The target is pyridoxamine 5'-phosphate oxidase from a Chloroflexota bacterium, possibly a single domain of it.

Target sequence: MNVISTEAQKRLETEQNIWMGSVRPDGRPHLAPIWFVWEAGKIYVSTDPKSVKAHNIQSNPRVVMALESGLKPVICEGSAETVSAPWPEEIIAAFLKKYEWDITKEEQYNQLIAITPDRWLVW

Starting nanobody, numbered sequentially: QVQLQESGGGLVQPGGSLRLSCAASGSISSAYRVGWYRQAPGKQREPVAISTYSGTLRYAEPVKGRFTISRDNAQNKVYLQMNSLKPEDTAVYYCWLELPPNGAESWGQGTQVTVSS

Folding the sequences together gives this model.
């Protein structure tokens, strides 16, 4: 696995949205923006369990994640998995710190997904 | 999508007070950041007062000590109490909230506040 720069890691910590690409059961791509946190070498998102991305990862865990800039891209290919409750305190704290959002009190966006990067696309 | 509607704007003399109200069509409880922005003629829209999920209140420097944001989560309303109004406060005031899970914004239609003698 290639190593991302310190600058890219700081952008993962501070930027508001990441694009999440996933694959539907029939092979069609899906792409949507979402709030995320970068913790312990993984990307975490909290989403609606009825969403397309949540269904997609059940049949195909492969995802691609990209920050918003096409001029200074930070892109990773990785694997997604649903995180079982109770959720790690550091992840809950990271969402609260970055977005002032308590994901433990969410009634709709209450599926926590961890993305483990396999490869960074650096240009 | 949560829809927002402001009321309470109008014409007021310098030194006067107004209370703006914003009615939301859905819950504004613990998952949202909510606030007020304003736009004076020929200027960009700017934040005035923001209430964060954690209950932190943030005010633009020109309005500190004069404006107070509050909210009633049970009634899904947000308020802006504006005291000691100055001509510089003349603007269209917009209610705003930021929605999970991607930060999509909802804006009201705006209410005019005019401070003039």
């Amino acid at each position: 696995m290639n190593v991302i720069s310190t600058e890219a890691q700081k952008r993962l910590e501070t930027e508001q949205n990441i694009w999440m690409g996933s694959v539907r059961p029939d092979g069609r791509p899906h792409l949507a923006p979402i709030w995320f946190v970068w913790e312990a070498g993984k990307i975490y998102v909290s989403t609606d369990p009825k969403s397309v991305k949540a269904h997609n990862i059940q049949s195909n865990p492969r995802v691609v994640m990209a920050l918003e800039s096409g001029l200074k891209p930070v892109i990773c290919e990785g694997s997604a998995e649903t995180v079982s409750a109770p959720w790690p305190e550091e992840i809950i704290a990271a969402f609260l710190k970055k977005y002032e959002w308590d994901i433990t009190k969410e009634e709709q966006y209450n599926q926590l997904i961890a993305i483990t990067p396999d490869r960074w696309l650096v240009w | 999508q949560v829809q927002l509607q402001e009321s309470g704007g109008g014409l007021v003399q310098p030194g006067g007070s107004l209370r703006l109200s914003c009615a939301a069509s859905g819950s504004i409880s613990s998952a949202y950041r909510v606030g007020w922005y304003r736009q004076a003629p020929g200027k960009q829209r700017e934040p005035v007062a923001i209430s964060t999920y954690s209950g932190t209140l943030r005010y633009a420097e020109p309005v500190k000590g004069r404006f107070t944001i509050s909210r009633d989560n049970a009634q899904n309303k947000v308020y802006l109490q504006m005291n000691s109004l100055k001509p510089e406060d003349t603007a269209v005031y917009y209610c705003w909230l930021e929605l999970p899970p991607n930060g999509a914004e909802s804006w009201g239609q705006g209410t005019q506040v005019t401070v003039s003698s």

All structures here are predicted, and every outcome is computed from them rather than measured.

The first step is Y53H, in the binder's CDR2, and the modelled interface improves. Tyrosine lies against target E100 and D102, whereas histidine keeps E100 and meets W35 and W101. The smaller ring may fit better beside these tryptophans, and the mutation is kept.

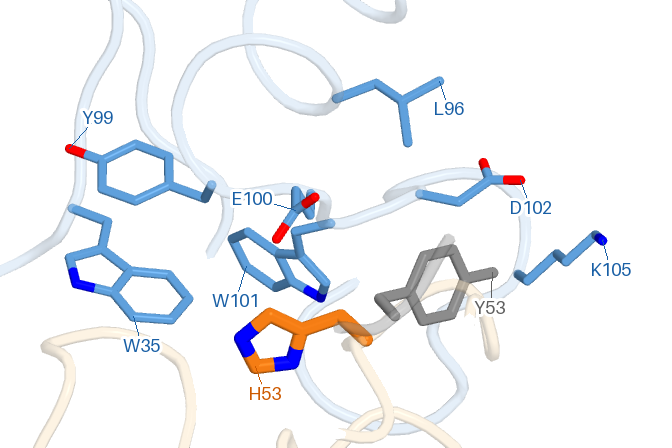
Y53H near target W35, E100, W101 and D102, with the old side chain gray, the new one orange and target residues blue. Each close-up shows one of several predicted models, with close polar atoms joined by dashes; the text counts only contacts that most of the models share.

R33Y, in CDR1, has a strongly negative predicted effect, leaving no reliable model of the complex. The arginine only grazes target Y99 and E100, but a flexible positive side chain plausibly suits the nearby glutamate better than a neutral ring.

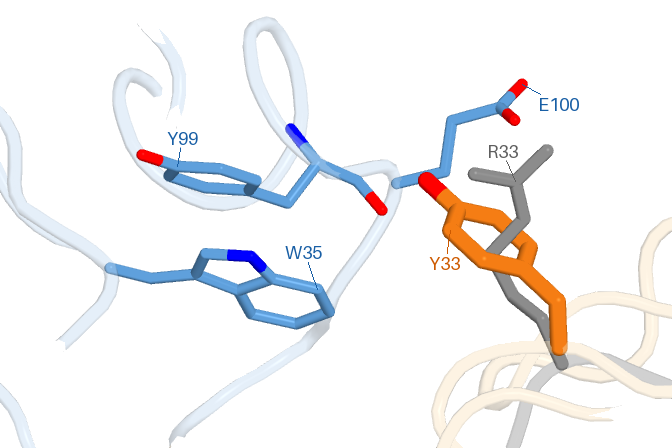
R33Y laid onto the earlier design's pose, near target W35, Y99 and E100.

With E98Y, in CDR3, the design ranks far lower and its placement becomes uncertain. The glutamate rests against target W35, where there may be too little room for an aromatic ring.

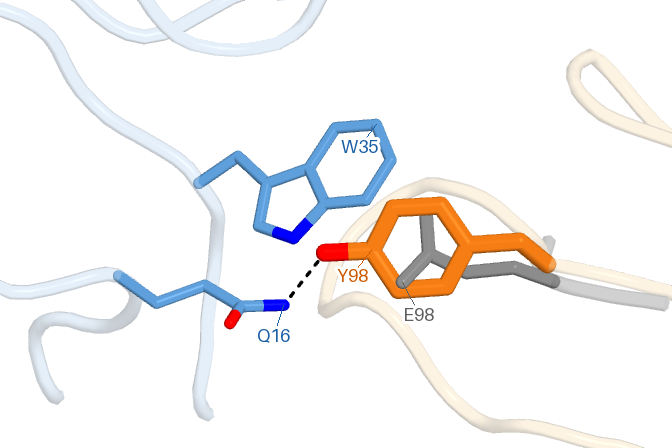
E98Y with target Q16 and W35.

G103W gives a much poorer predicted binder, with no dependable binding geometry. This CDR3 glycine just brushes target W35. Tryptophan could crowd the site or prevent a backbone shape that glycine allows.

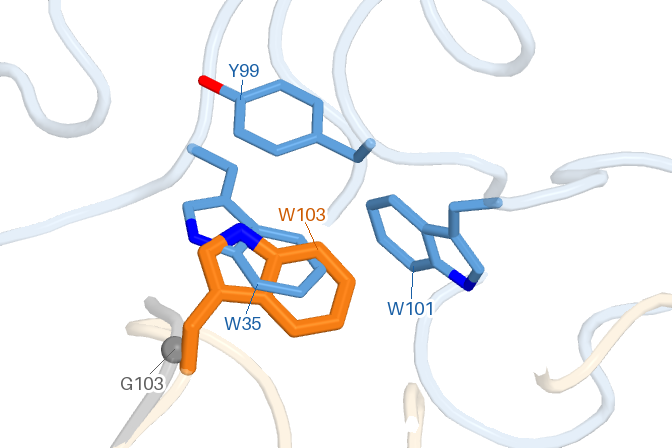
G103W superimposed on the earlier design's pose, near target W35, Y99 and W101.

The next step, N102G, is predicted to bind far worse, and the binder cannot be placed with confidence. This CDR3 asparagine touches target P33 and forms backbone hydrogen bonds with N17 and W35. Removing the side chain may loosen the loop that supports those bonds.

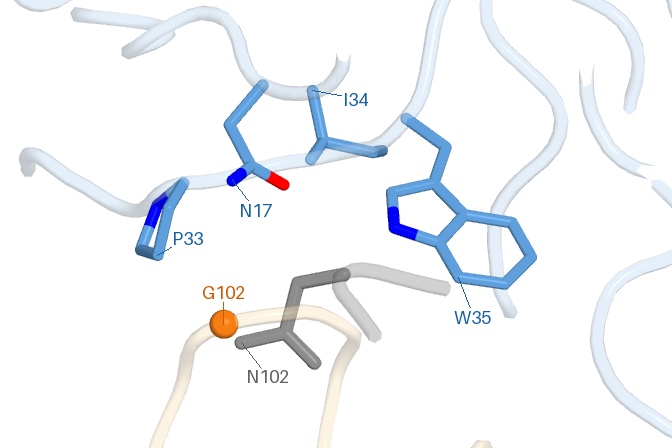
N102G with target N17, P33, I34 and W35.

On introducing P101L, the modelled interface deteriorates sharply and no trustworthy arrangement remains. The CDR3 proline nestles against target I34 and Y109, while its backbone hydrogen-bonds to that of W35. Leucine is also nonpolar, so proline's compact shape and rigidity are the likely losses.

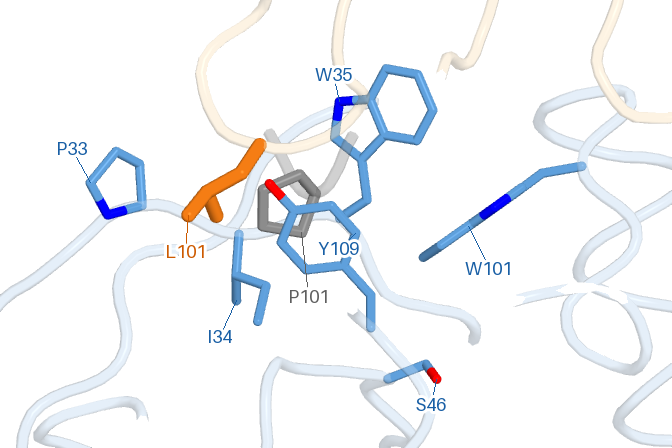
P101L with target I34, W35 and Y109.

S54K, in CDR2, ranks far lower, without a well-defined complex. The serine's backbone hydrogen-bonds to that of target E100. Although acidic residues are close, so is L96, which may be a poor neighbour for a charged amine.

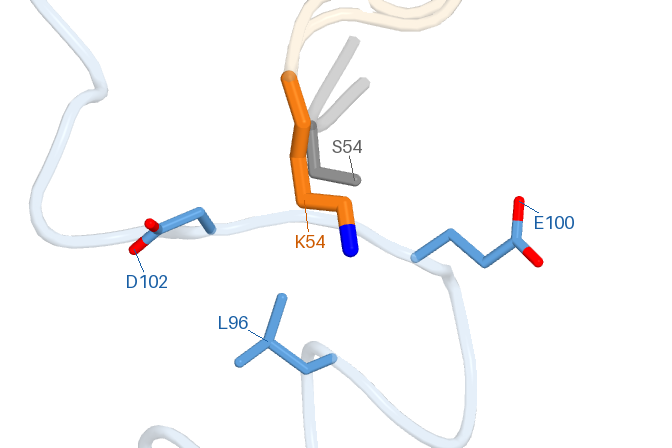
S54K with target L96, E100 and D102.

For L99D, in CDR3, the predicted effect is negative. Leucine has only slight contact with target W35, and aspartate has equally slight contact with W35 and Y109, but binder P101 loses its hold on target I34. The substitution may unsettle the loop, and the best design so far still carries only Y53H.

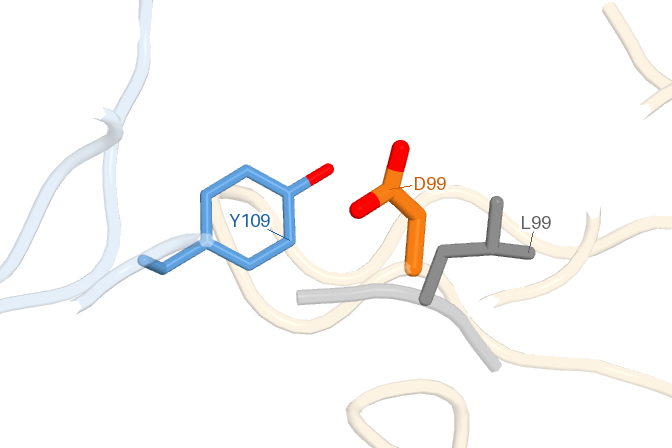
L99D with target Y109.

Y32H, in CDR1, is predicted to bind better. Tyrosine has no consistent target contact here, whereas histidine settles against W35 and W101 and hydrogen-bonds to the backbone of Y99. A compact polar ring seems to suit this aromatic patch. Binder T52 loses contact with target E100, but the mutation is carried forward.

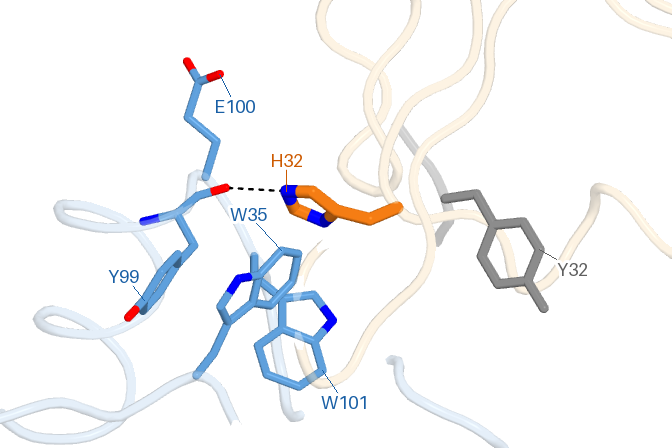
Y32H with target W35, Y99, E100 and W101.

G103E ranks far below the best design so far, and the docking is unresolved. Glutamate and tryptophan differ greatly in chemistry, which suggests that glycine's small size or backbone freedom is what matters beside target W35.

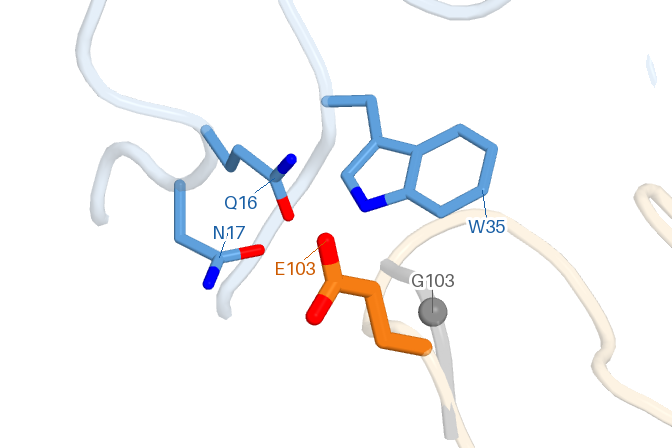
G103E with target Q16, N17 and W35.

E98Q leaves the ranking essentially unchanged. Glutamine lies against target W35 as glutamate does, so the charge appears dispensable. Binder R33 gains a salt bridge to target E100, but with no overall benefit the mutation is not adopted at this step.

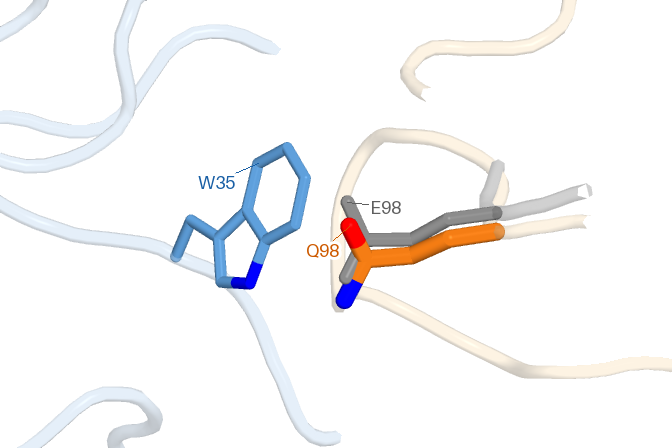
E98Q with target W35.

The combination R33K+E98Q gives a better predicted binder. Arginine has no persistent target contact in the parent design, whereas lysine lies along E100 and forms a salt bridge with it; Q98 stays against target W35. Removing the binder's negative charge at 98 may free residue 33 to pair with the target. R33K is not tested alone, so the gain belongs to the pair, and both are kept.

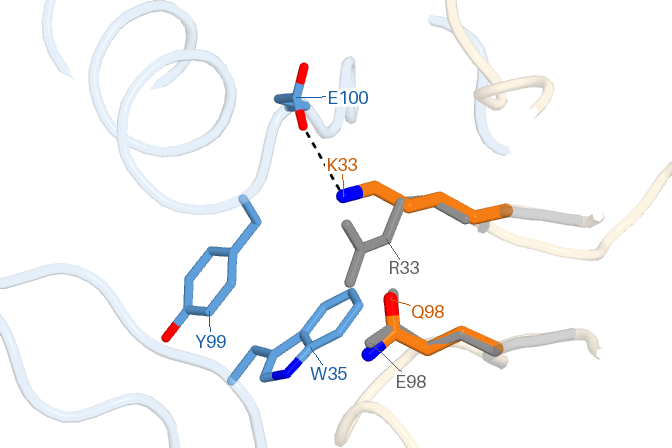
R33K+E98Q with target W35, Y99 and E100.

With K33P, the modelled interface deteriorates. Proline cannot form the salt bridge to target E100 and makes no lasting contact. Binder H32 also loses its hydrogen bond to Y99, and Q98 leaves W35. New contacts from binder S30 to target E106 and Y109, and from T52 to E100, apparently do not compensate.

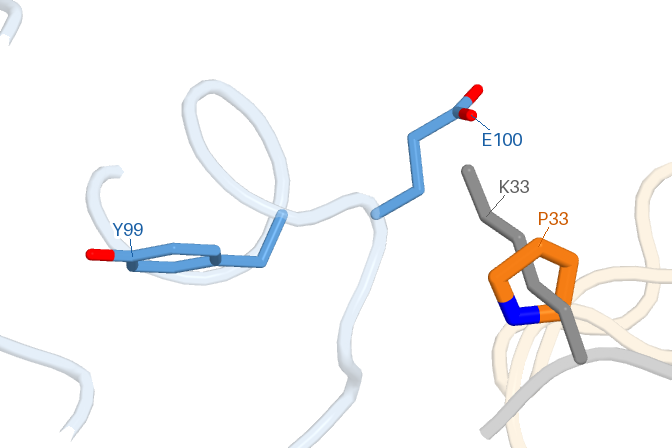
K33P with target Y99 and E100.

S54L has a positive predicted effect. Serine no longer contacts the target consistently in this background, while leucine reaches L96 and E100. Neighbouring binder H53 gains hydrogen bonds to the backbone of target E100 and D102, along with contact with W101. Given the earlier lysine result, nonpolar character probably counts for more than length. L54 joins the best design so far.

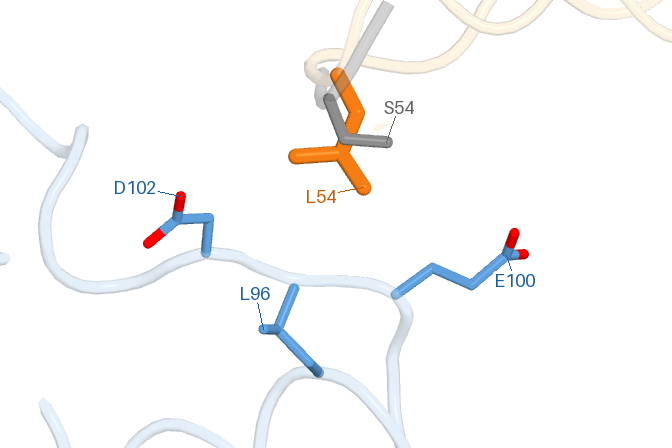
S54L with target L96, E100 and D102.

P100R, in CDR3, is predicted to bind much worse, and no convincing complex emerges. Proline sits against target W101 and Y109, an aromatic surface that may not accommodate a long, charged side chain.

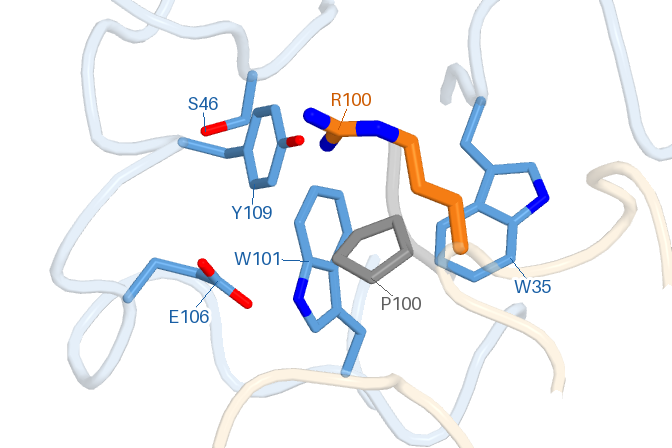
P100R overlaid on the earlier design's pose, near target W101, E106 and Y109.

P100V also ranks far lower, again with an uncertain binding mode. Valine is nonpolar and similar in size to proline, so the contact with target W101 and Y109 probably depends on the ring and the backbone shape it imposes.

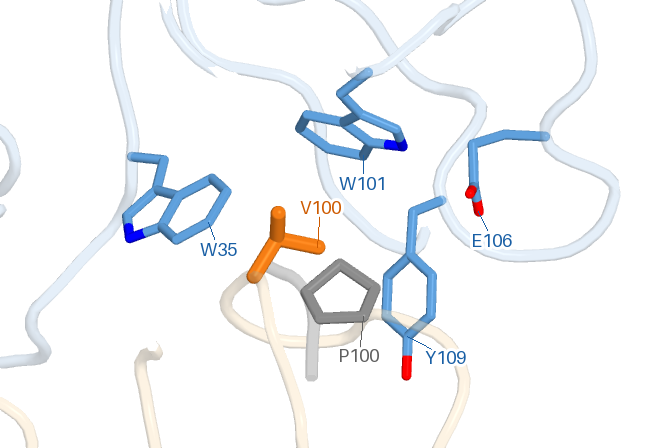
P100V with target W35, W101 and Y109.

The reversion H32Y yields a poorer predicted binder. This time tyrosine keeps the contacts with target W35 and W101 and the hydrogen bond to the Y99 backbone, and also leans on Y99. Binder H53 loses its hydrogen bond to E100, while P100 gains a backbone hydrogen bond with Y109. These contacts do not clearly explain the drop, but both comparisons at this position favor histidine, which stays.

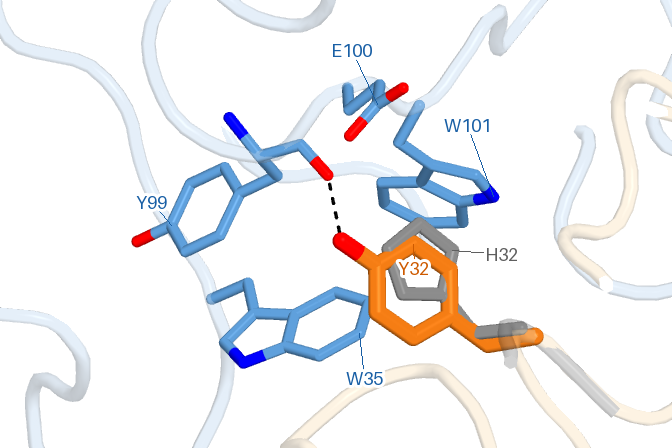
H32Y with target W35, Y99, E100 and W101.

For K33R, the predicted effect is neutral. Arginine preserves the salt bridge to target E100 and adds a hydrogen bond to the Y99 backbone. Binder H53 and P100 undergo the same exchange of hydrogen bonds as in the previous step, here without a penalty. Either positive residue seems adequate in this background, and lysine is retained.

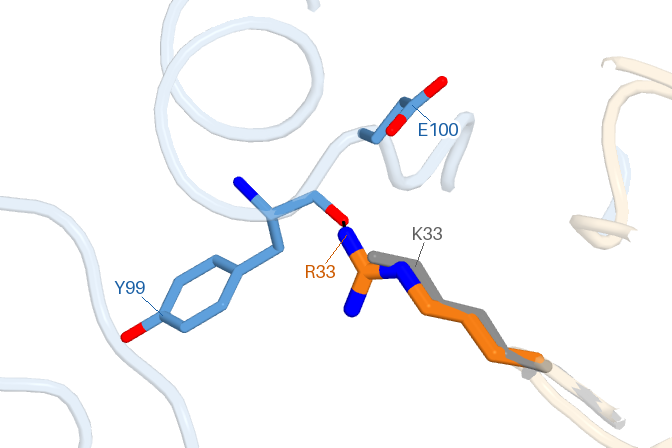
K33R with target Y99 and E100.

N102H ranks about level with the best design so far. Histidine maintains the backbone hydrogen bonds with target N17 and W35 and adds contact with P33 and I34, to no clear advantage. The position appears to accept another polar side chain, though not glycine, and asparagine remains.

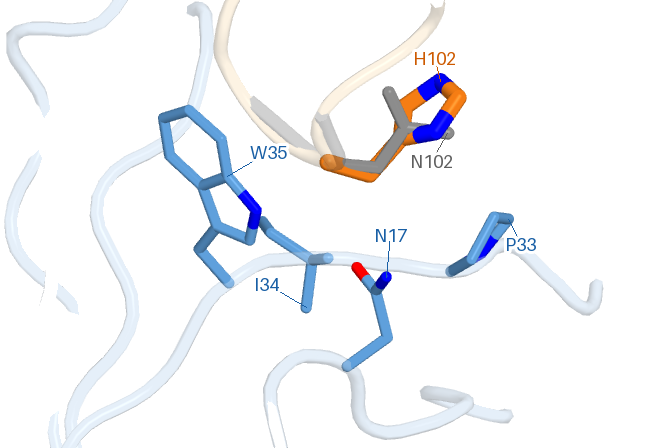
N102H with target N17, P33, I34 and W35.

The best design overall carries Y32H+R33K+Y53H+S54L+E98Q. It ranks far higher than the starting nanobody, and its interface is predicted with confidence.

Final sequence: QVQLQESGGGLVQPGGSLRLSCAASGSISSAHKVGWYRQAPGKQREPVAISTHLGTLRYAEPVKGRFTISRDNAQNKVYLQMNSLKPEDTAVYYCWLQLPPNGAESWGQGTQVTVSS

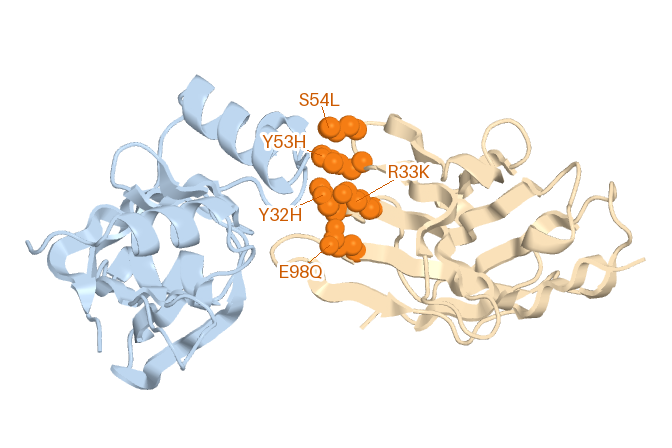
The final complex, with the target pale blue, the binder pale orange and side chains that differ from the start as orange spheres.

The predictions favor a binder that covers the target's aromatic residues W35, W101 and Y109 with compact side chains and forms hydrogen bonds to the nearby backbone. In CDR3, this means prolines at 100 and 101, asparagine or histidine at 102, glycine at 103, and glutamine at 98, where glutamate is also tolerated. Histidines are preferred over tyrosines at binder positions 32 and 53, both touching target W101 and bonding to the backbone between Y99 and D102. Target E100 is best met by positive charge, from lysine or arginine at binder position 33 and from R58, which forms a salt bridge in both the starting and final models but is never varied. Leucine at binder position 54 suits target L96.

The predictions disfavor replacing either CDR3 proline or G103, an aromatic ring at 98, aspartate in place of L99, glycine at 102, tyrosine or proline at 33, and lysine at 54. Even binder positions with little direct contact, such as 99 and 103, appear sensitive, and extra contacts alone do not ensure better predicted binding.